An arginine on a loop of the SCP domain-containing protein from Roseicyclus stood out in this site, offering a positive charge and hydrogen bonds between an isoleucine and a proline. The binder was a nanobody, numbered here sequentially along its chain. Every structure and every effect on binding was computed, and none was measured.

Target sequence: MTPRILALVLMSILAACAPRAGTERISAGGTVDLASAGTQLSFQRAGGGIIRPLLHSPELQAAAEVQAADLGDANRRGQIGASGTALADRLQRAGYSACASVENVANGTSDIRSTIGQWMTNPQQRANILNPEVTQFGFAGSGETWVLVLARPC

Starting nanobody: EVQLVESGGGVVQPGGSLRLSCAASGFTIKNYAMSWVRQAPGKGPEWVSAIDGSSGITYYADSVKGRFTISRDNSKNTLYLQMNSLRPEDTALYYCAKDDANGPYDGLDISSQGTLVTVSS

Predicted starting complex, target first:
Amino acid sequence: MTPRILALVLMSILAACAPRAGTERISAGGTVDLASAGTQLSFQRAGGGIIRPLLHSPELQAAAEVQAADLGDANRRGQIGASGTALADRLQRAGYSACASVENVANGTSDIRSTIGQWMTNPQQRANILNPEVTQFGFAGSGETWVLVLARPC
Amino acid sequence: EVQLVESGGGVVQPGGSLRLSCAASGFTIKNYAMSWVRQAPGKGPEWVSAIDGSSGITYYADSVKGRFTISRDNSKNTLYLQMNSLRPEDTALYYCAKDDANGPYDGLDISSQGTLVTVSS
């Protein structure tokens, strides 16, 4: 005679391969909360008269992650990044046909708000964020290196 | 024919709650980014919230973050906006919009009548 143990708590586990809310990178260094990034970018654009939100694209994310990894590695070695590829080449490899595209890079910032804030103080980087021709973003970090890709698909 | 029909608006006191619905027909809602936009009397349109089509990431304007929740039910082809802790400044005509990423930046496809939300004592 053995008493049965009845209490089994079943926790549903989401698929490990699916993107997780609040975590955008799997490597060490800065993680990008894509919802927060999109909201903050869209807020800056609204201040410039663009009401349309800037929304995440997985293809732009892939292009941003390649660049962030390359530039982050180069920064850790004290060298210019190994990537010789232009944004257009990274977009094509990611399967994104861009009719408009721009890119911002930051080094030495620690979070999304400070990184976007730094870009907004620089006229060229601000103009990229406020570019009325882009509709989607990818935003990646590696160490203290941050890459924002902005584009509109054809 | 693409159609978006909003409902669920009404008059509510400050601190109250409403749930807006946007029934879509003529396209599959999960394949597109969708937005809520509002226009208060005498003001220009203001983006409120969005959900992207592929990853389901949700976005909120700072003025509504923590109070509003966007969601969708793909089986009903319907977008929702749960609005809690409503304030007088939330008074507006609310629209849902299909976002076609390759369109012009001022080309949010707003083709609906909207639903009126009035927050007043």

In the starting model, the binder's CDR3 loop surrounded target Arg52, with a salt bridge from Asp99 and hydrogen bonds from its backbone. Binder Ile57 and Tyr59 covered a second patch around target Ala35, Leu55 and His56. Each step mutated the template, meaning the best design so far, and was compared with it.

Step 1 changed binder Ala50 to Phe, Asp52 to Asn, Gly103 to Trp and Tyr105 to Lys, and was strongly disfavored by the calculation. No reliable complex emerged. Gly103 had hydrogen-bonded to target Arg52, and Tyr105 had rested on target Ile50 and Pro132. Crowding by the new rings or loss of the tyrosine's packing could have been responsible.

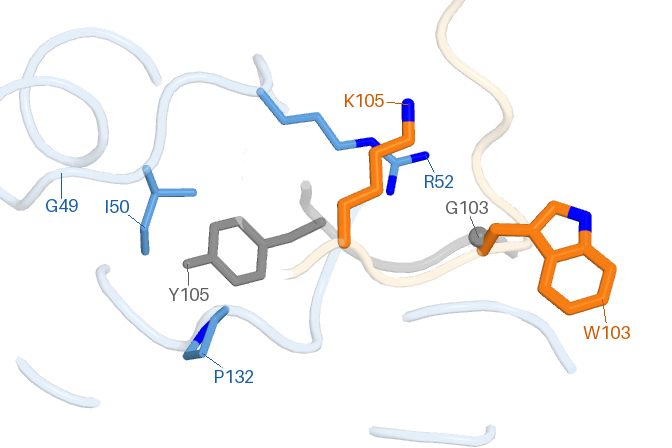
Binder Tyr105 to Lys and Gly103 to Trp near target Ile50, Arg52 and Pro132, with old side chains gray, new ones orange and target residues blue. Only one of the repeated predictions is pictured each time, with dashes for its possible hydrogen bonds; the description keeps to bonds found in a majority of the models.

Step 2, binder Asp52 to Glu, Ala101 to Pro, Asn102 to Tyr and Gly103 to Lys, was predicted to be neutral. The longer Glu52 reached target Leu55 and His56. Positions 101 to 103 kept their partners, probably because their hydrogen bonds used the backbone, although binder Pro104 lost its bond to target Arg52. The template stayed.

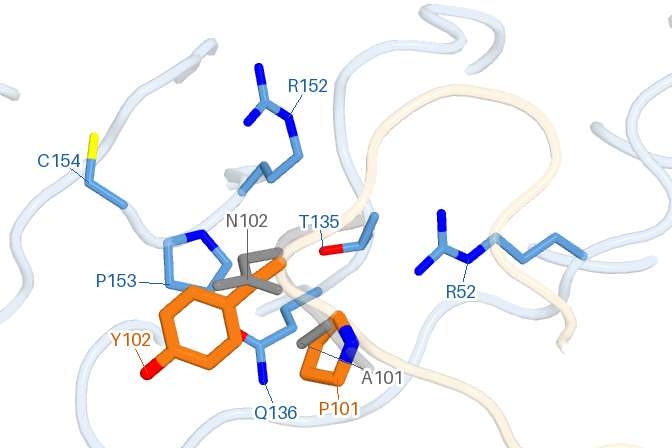
Binder Ala101 to Pro and Asn102 to Tyr beside target Thr135, Gln136, Pro153 and Cys154.

In step 3, binder Ala101 to Ser and Leu108 to Gly made predicted binding much weaker. The nanobody could not be placed with confidence. Ala101 had lain against target Gln136 and Pro153, and Leu108 against target Arg52, a contact that glycine has no side chain to supply.

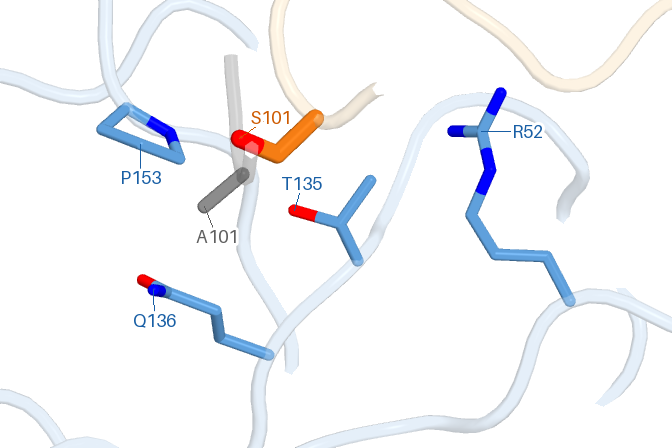
Binder Ala101 to Ser with target Arg52, Thr135, Gln136 and Pro153.

Step 4 paired binder Ser35 to Trp with Ala101 to Ser and was predicted to be harmless, though it was not adopted. Trp35 spread over target Ile51, Arg52 and Pro53, while some packing was lost elsewhere. Ser101 kept the alanine's contacts, which suggested that Gly108 had been the trouble in step 3.

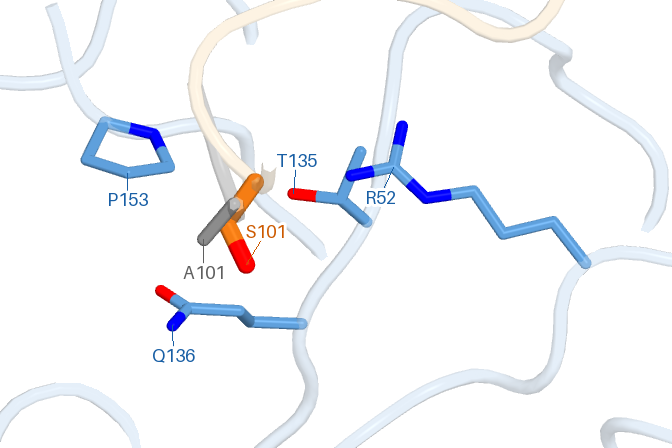
Binder Ala101 to Ser against target Thr135, Gln136 and Pro153.

Step 5, binder Gly103 to Lys and Leu108 to Tyr, was predicted to improve binding and gave a new template. Lys103 preserved the backbone bond to target Arg52, and the broader Tyr108 covered target Ile51 as well as Arg52. Binder Asn102 gained a backbone bond to target Arg152, while Pro104 traded its bond to Arg52 for packing against target Glu133 and Arg152. The loop may have settled more favorably, but neither mutation was tested alone.

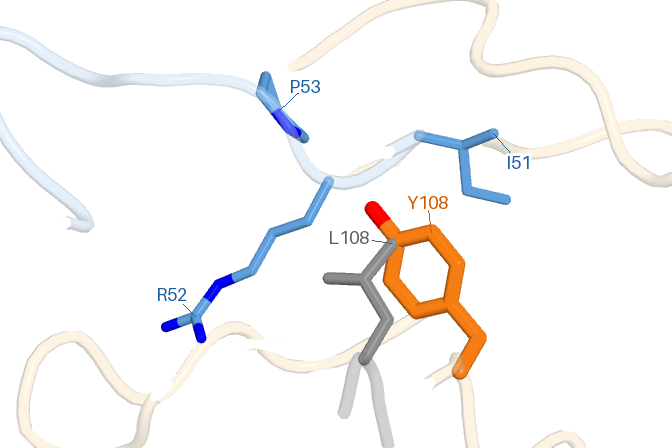
Binder Leu108 to Tyr near target Ile51, Arg52 and Pro53, with the old binder laid onto the new pose.

Step 6 changed binder Ser35 to Thr and Tyr108 back to Leu, and the calculation favored it. Threonine's extra methyl group plausibly explained its closer contact with target Pro53, which serine had only grazed. Leu108 touched target Ile51, and binder Tyr105 gained a hydrogen bond to that residue's backbone. The template now carried Thr35 and Lys103, so a ring at 108 appeared unnecessary.

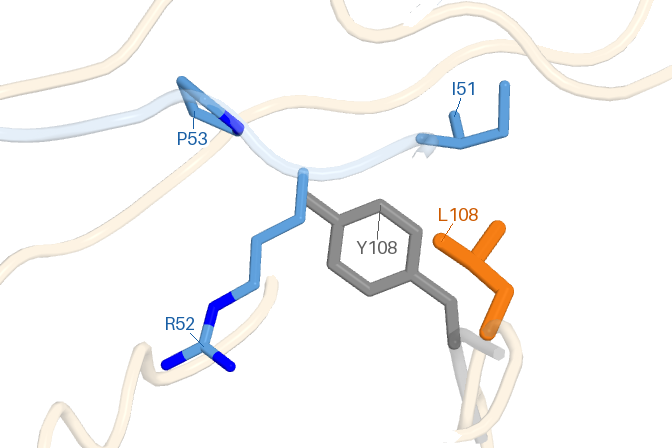
Binder Tyr108 to Leu beside target Ile51, Arg52 and Pro53.

In step 7, binder Ser54 to Asn, Ser55 to Ala, Ile57 to Pro and Tyr59 to Asn were predicted to be highly deleterious. No dependable pose remained. Ile57 and Tyr59 had covered target Leu34, Ala35, Gly38 and Leu55. This largely nonpolar surface would be expected to suit asparagine poorly, and proline may have distorted the binder's backbone.

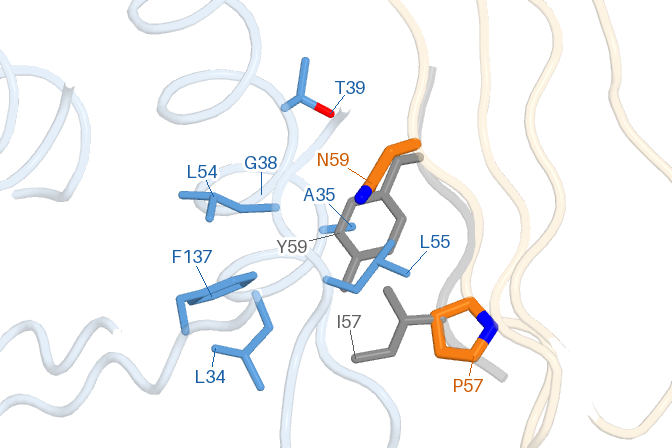
Binder Tyr59 to Asn and Ile57 to Pro with target Leu34, Ala35, Gly38 and Leu55.

Step 8 introduced binder Asp99 to Trp, Ala101 to His, Pro104 to Arg and Tyr105 to Glu, and predicted binding was far weaker. The nanobody took a different pose, with Trp99 by target Ser42 and Phe43, and His101 by target Gly38 and Thr39. The salt bridge to target Arg52 was gone, and Arg104 and Glu105 found no lasting partners. The new contacts apparently could not replace the original CDR3 arrangement.

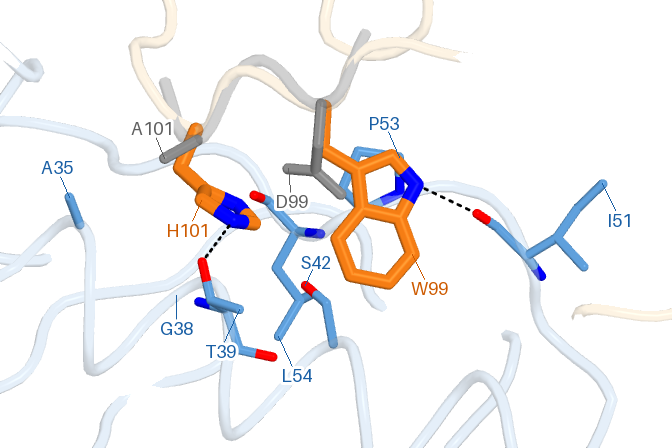
Binder Ala101 to His and Asp99 to Trp near target Gly38, Thr39, Ser42 and Pro53, with the old binder laid onto the new pose.

Step 9, binder Ile57 to Leu, Tyr59 to Ile, Lys103 to Gln and Tyr105 to Arg, was predicted to impair binding. Leu57 and Gln103 kept their predecessors' contacts. Ile59 retained the packing but, lacking a hydroxyl, lost the hydrogen bond to the backbone of target His56. Arg105 gave up target Ile50 and Ile51. Losing either tyrosine could have mattered.

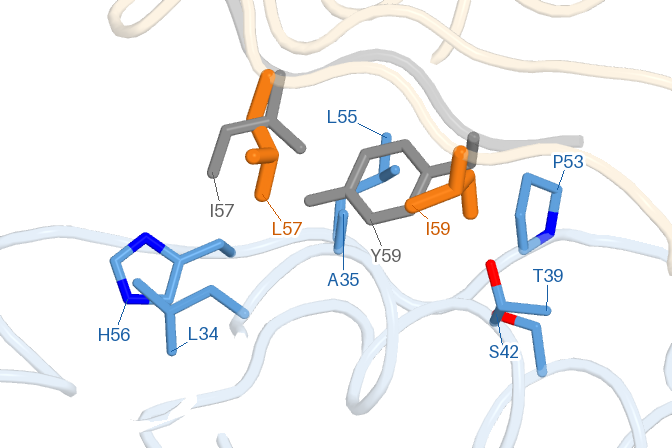
Binder Tyr59 to Ile and Ile57 to Leu against target Leu34, Ala35, Leu55 and His56.

In step 10, binder Ser54 to Gly and Ala101 to Pro were disfavored by the calculation. Pro101 kept the alanine's contacts, and Gly54 lost only a faint touch on target His56 and Pro58. The contacts did not explain the decline.

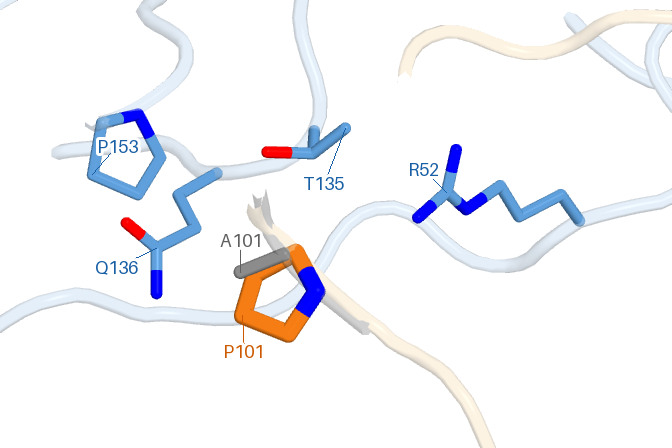
Binder Ala101 to Pro beside target Thr135, Gln136 and Pro153.

Step 11 combined binder Asn31 to Ser, Ala33 to Gly, Asn102 to Thr and Tyr105 to Phe, and was predicted to be beneficial. All four entered the template. Positions 31 and 33 had little or no target contact. Thr102 kept the backbone bond to target Arg152 and lay against Pro153 and Cys154, while Phe105 shed the tyrosine's hydrogen bonds and rested on target Pro132 alone. In CDR2, binder Asp52 and Ser54 settled onto target Leu55 and Pro58 respectively, and binder Ser55 hydrogen-bonded to target His56. The benefit may therefore have been partly indirect.

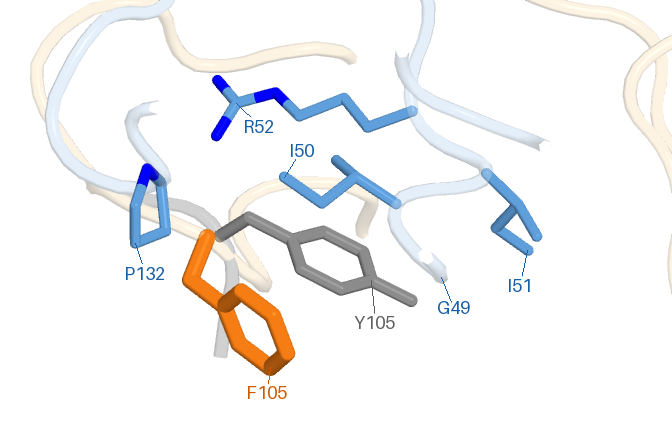
Binder Tyr105 to Phe among target Ile50, Ile51, Arg52 and Pro132.

Step 12, binder Ser54 to Asn and Asp99 to Gly, was predicted to be very harmful. The model found no trustworthy complex. Ser54 had touched target Pro58, while Asp99 had paired with target Arg52 and contacted Leu55. Removing the carboxylate was a likely cause, although Asn54 had also appeared in step 7 and could not be cleared.

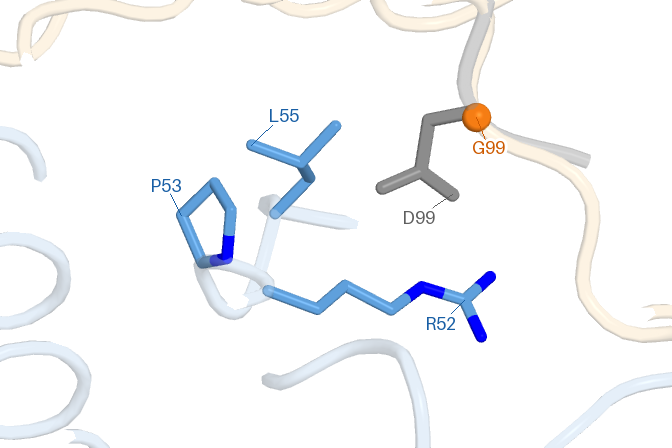
Binder Asp99 to Gly, laid onto the earlier pose, with target Arg52, Pro53 and Leu55.

In step 13, binder Ser55 to Asn and Phe105 to Leu left predicted binding about the same, and the template was retained. Asn55 lost the hydrogen bond to target His56, which thus seemed dispensable. Leu105 still met target Pro132, suggesting that an aliphatic side chain could serve as well as a ring.

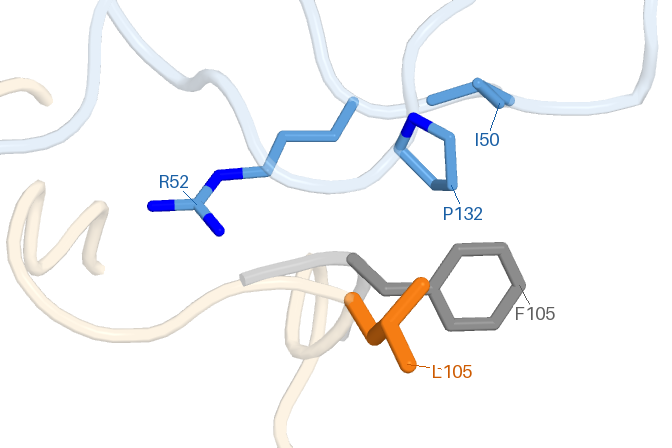
Binder Phe105 to Leu near target Ile50, Arg52 and Pro132.

Step 14 changed binder Tyr59 to Ala and Pro104 to Ala, and predicted binding was weaker. Ala104 stayed against target Glu133 and Arg152. Ala59 touched only target Thr39, giving up Ala35, Gly38, Leu55, Phe137 and the bond to His56, and the pose shifted. The missing tyrosine was the likelier cause.

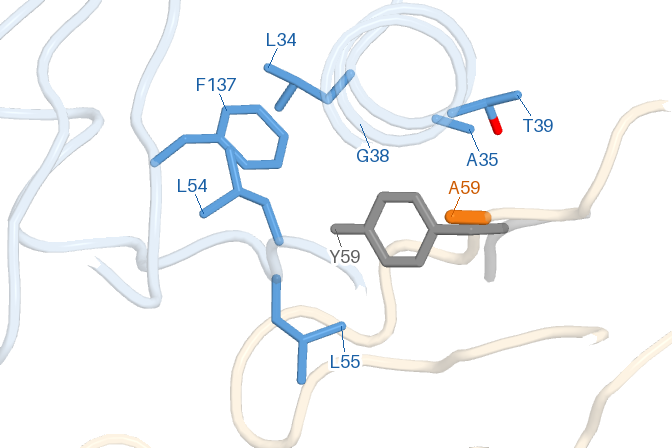
Binder Tyr59 to Ala with target Ala35, Gly38, Thr39, Leu55 and Phe137.

Step 15, binder Ala50 to Thr, Tyr59 to His, Phe105 to Tyr and Gly107 to Asn, was heavily disfavored by the calculation. The smaller, more polar His59 bonded to the backbone of target Ala35 instead of His56 and lost target Leu55. Tyr105 exchanged packing on target Pro132 for a backbone bond to Arg52, while the contacts at binder 50 and 107 were unchanged. Position 59 was again a suspect, though not isolated.

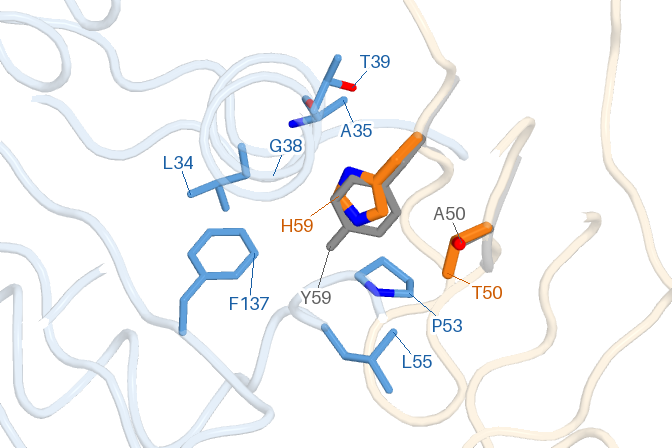
Binder Tyr59 to His and Ala50 to Thr near target Ala35, Gly38, Pro53, Leu55 and Phe137.

In step 16, binder Asp52 to Glu and Ser55 to Asp were predicted to impair binding severely. No convincing pose was obtained. The old residues had contacted target Leu55 and His56. Since Glu52 had been tolerated in step 2 and Asn55 in step 13, the problem may have been an added negative charge close to another carboxylate.

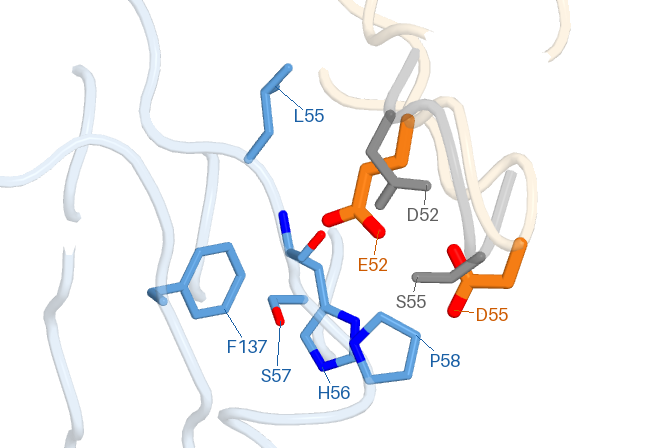
Binder Asp52 to Glu and Ser55 to Asp, laid onto the earlier pose, with target Leu55, His56 and Pro58.

Step 17, binder Ala101 to Ser and Gly107 to Asn, was predicted to be neutral and was not carried forward. Ser101 kept the backbone bond to target Thr135 and the packing against Gln136 and Pro153. Asn107, like glycine, only brushed target Arg52, so it was unlikely to explain step 15 by itself.

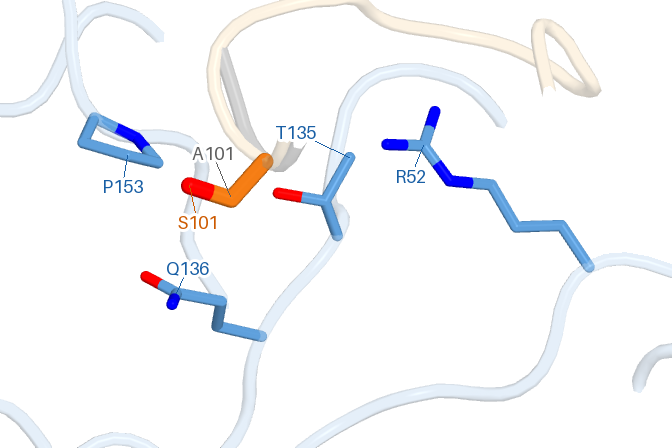
Binder Ala101 to Ser alongside target Arg52, Thr135, Gln136 and Pro153.

The best design was the template from step 11, with predicted binding far stronger than at the start and a confidently modelled interface. It carried Asn31 to Ser, Ala33 to Gly, Ser35 to Thr, Asn102 to Thr, Gly103 to Lys and Tyr105 to Phe.

Final nanobody: EVQLVESGGGVVQPGGSLRLSCAASGFTIKSYGMTWVRQAPGKGPEWVSAIDGSSGITYYADSVKGRFTISRDNSKNTLYLQMNSLRPEDTALYYCAKDDATKPFDGLDISSQGTLVTVSS

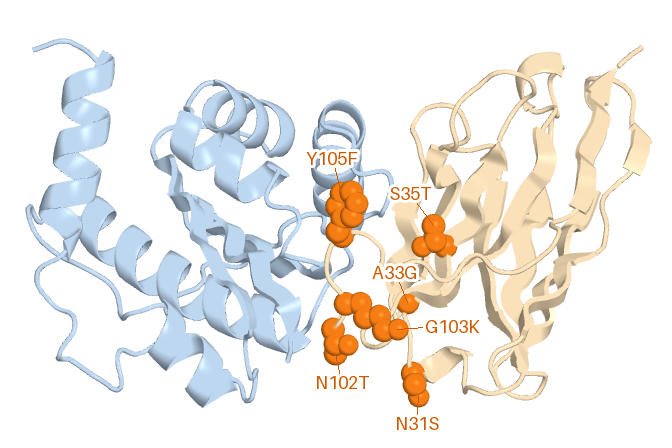
The whole final complex, with the target pale blue, the binder pale orange and side chains that differ from the start as orange spheres.

The predictions favored a binder that held two patches together. Around target Arg52, they favored Asp99 for the salt bridge, a sizeable nonpolar residue such as Leu108, and a CDR3 backbone able to hydrogen-bond to target Arg52, Thr135 and Arg152, best seen with Thr102 and Lys103. Phe or Leu at binder 105 suited target Pro132, Ala or Ser fitted at binder 101, and binder Thr35 suited target Pro53. On the patch around target Ala35 and Leu55, they favored an aliphatic residue at binder 57 and tyrosine at 59, whose ring covered the surface while its hydroxyl reached the backbone of target His56.

Every variant that replaced binder Tyr59 or Asp99, or put a charge at 105, was disfavored, as were those with Gly108, Asp55 or a replacement for Ser54. These mutations always came with others, so each was a reason for caution without being an established cause.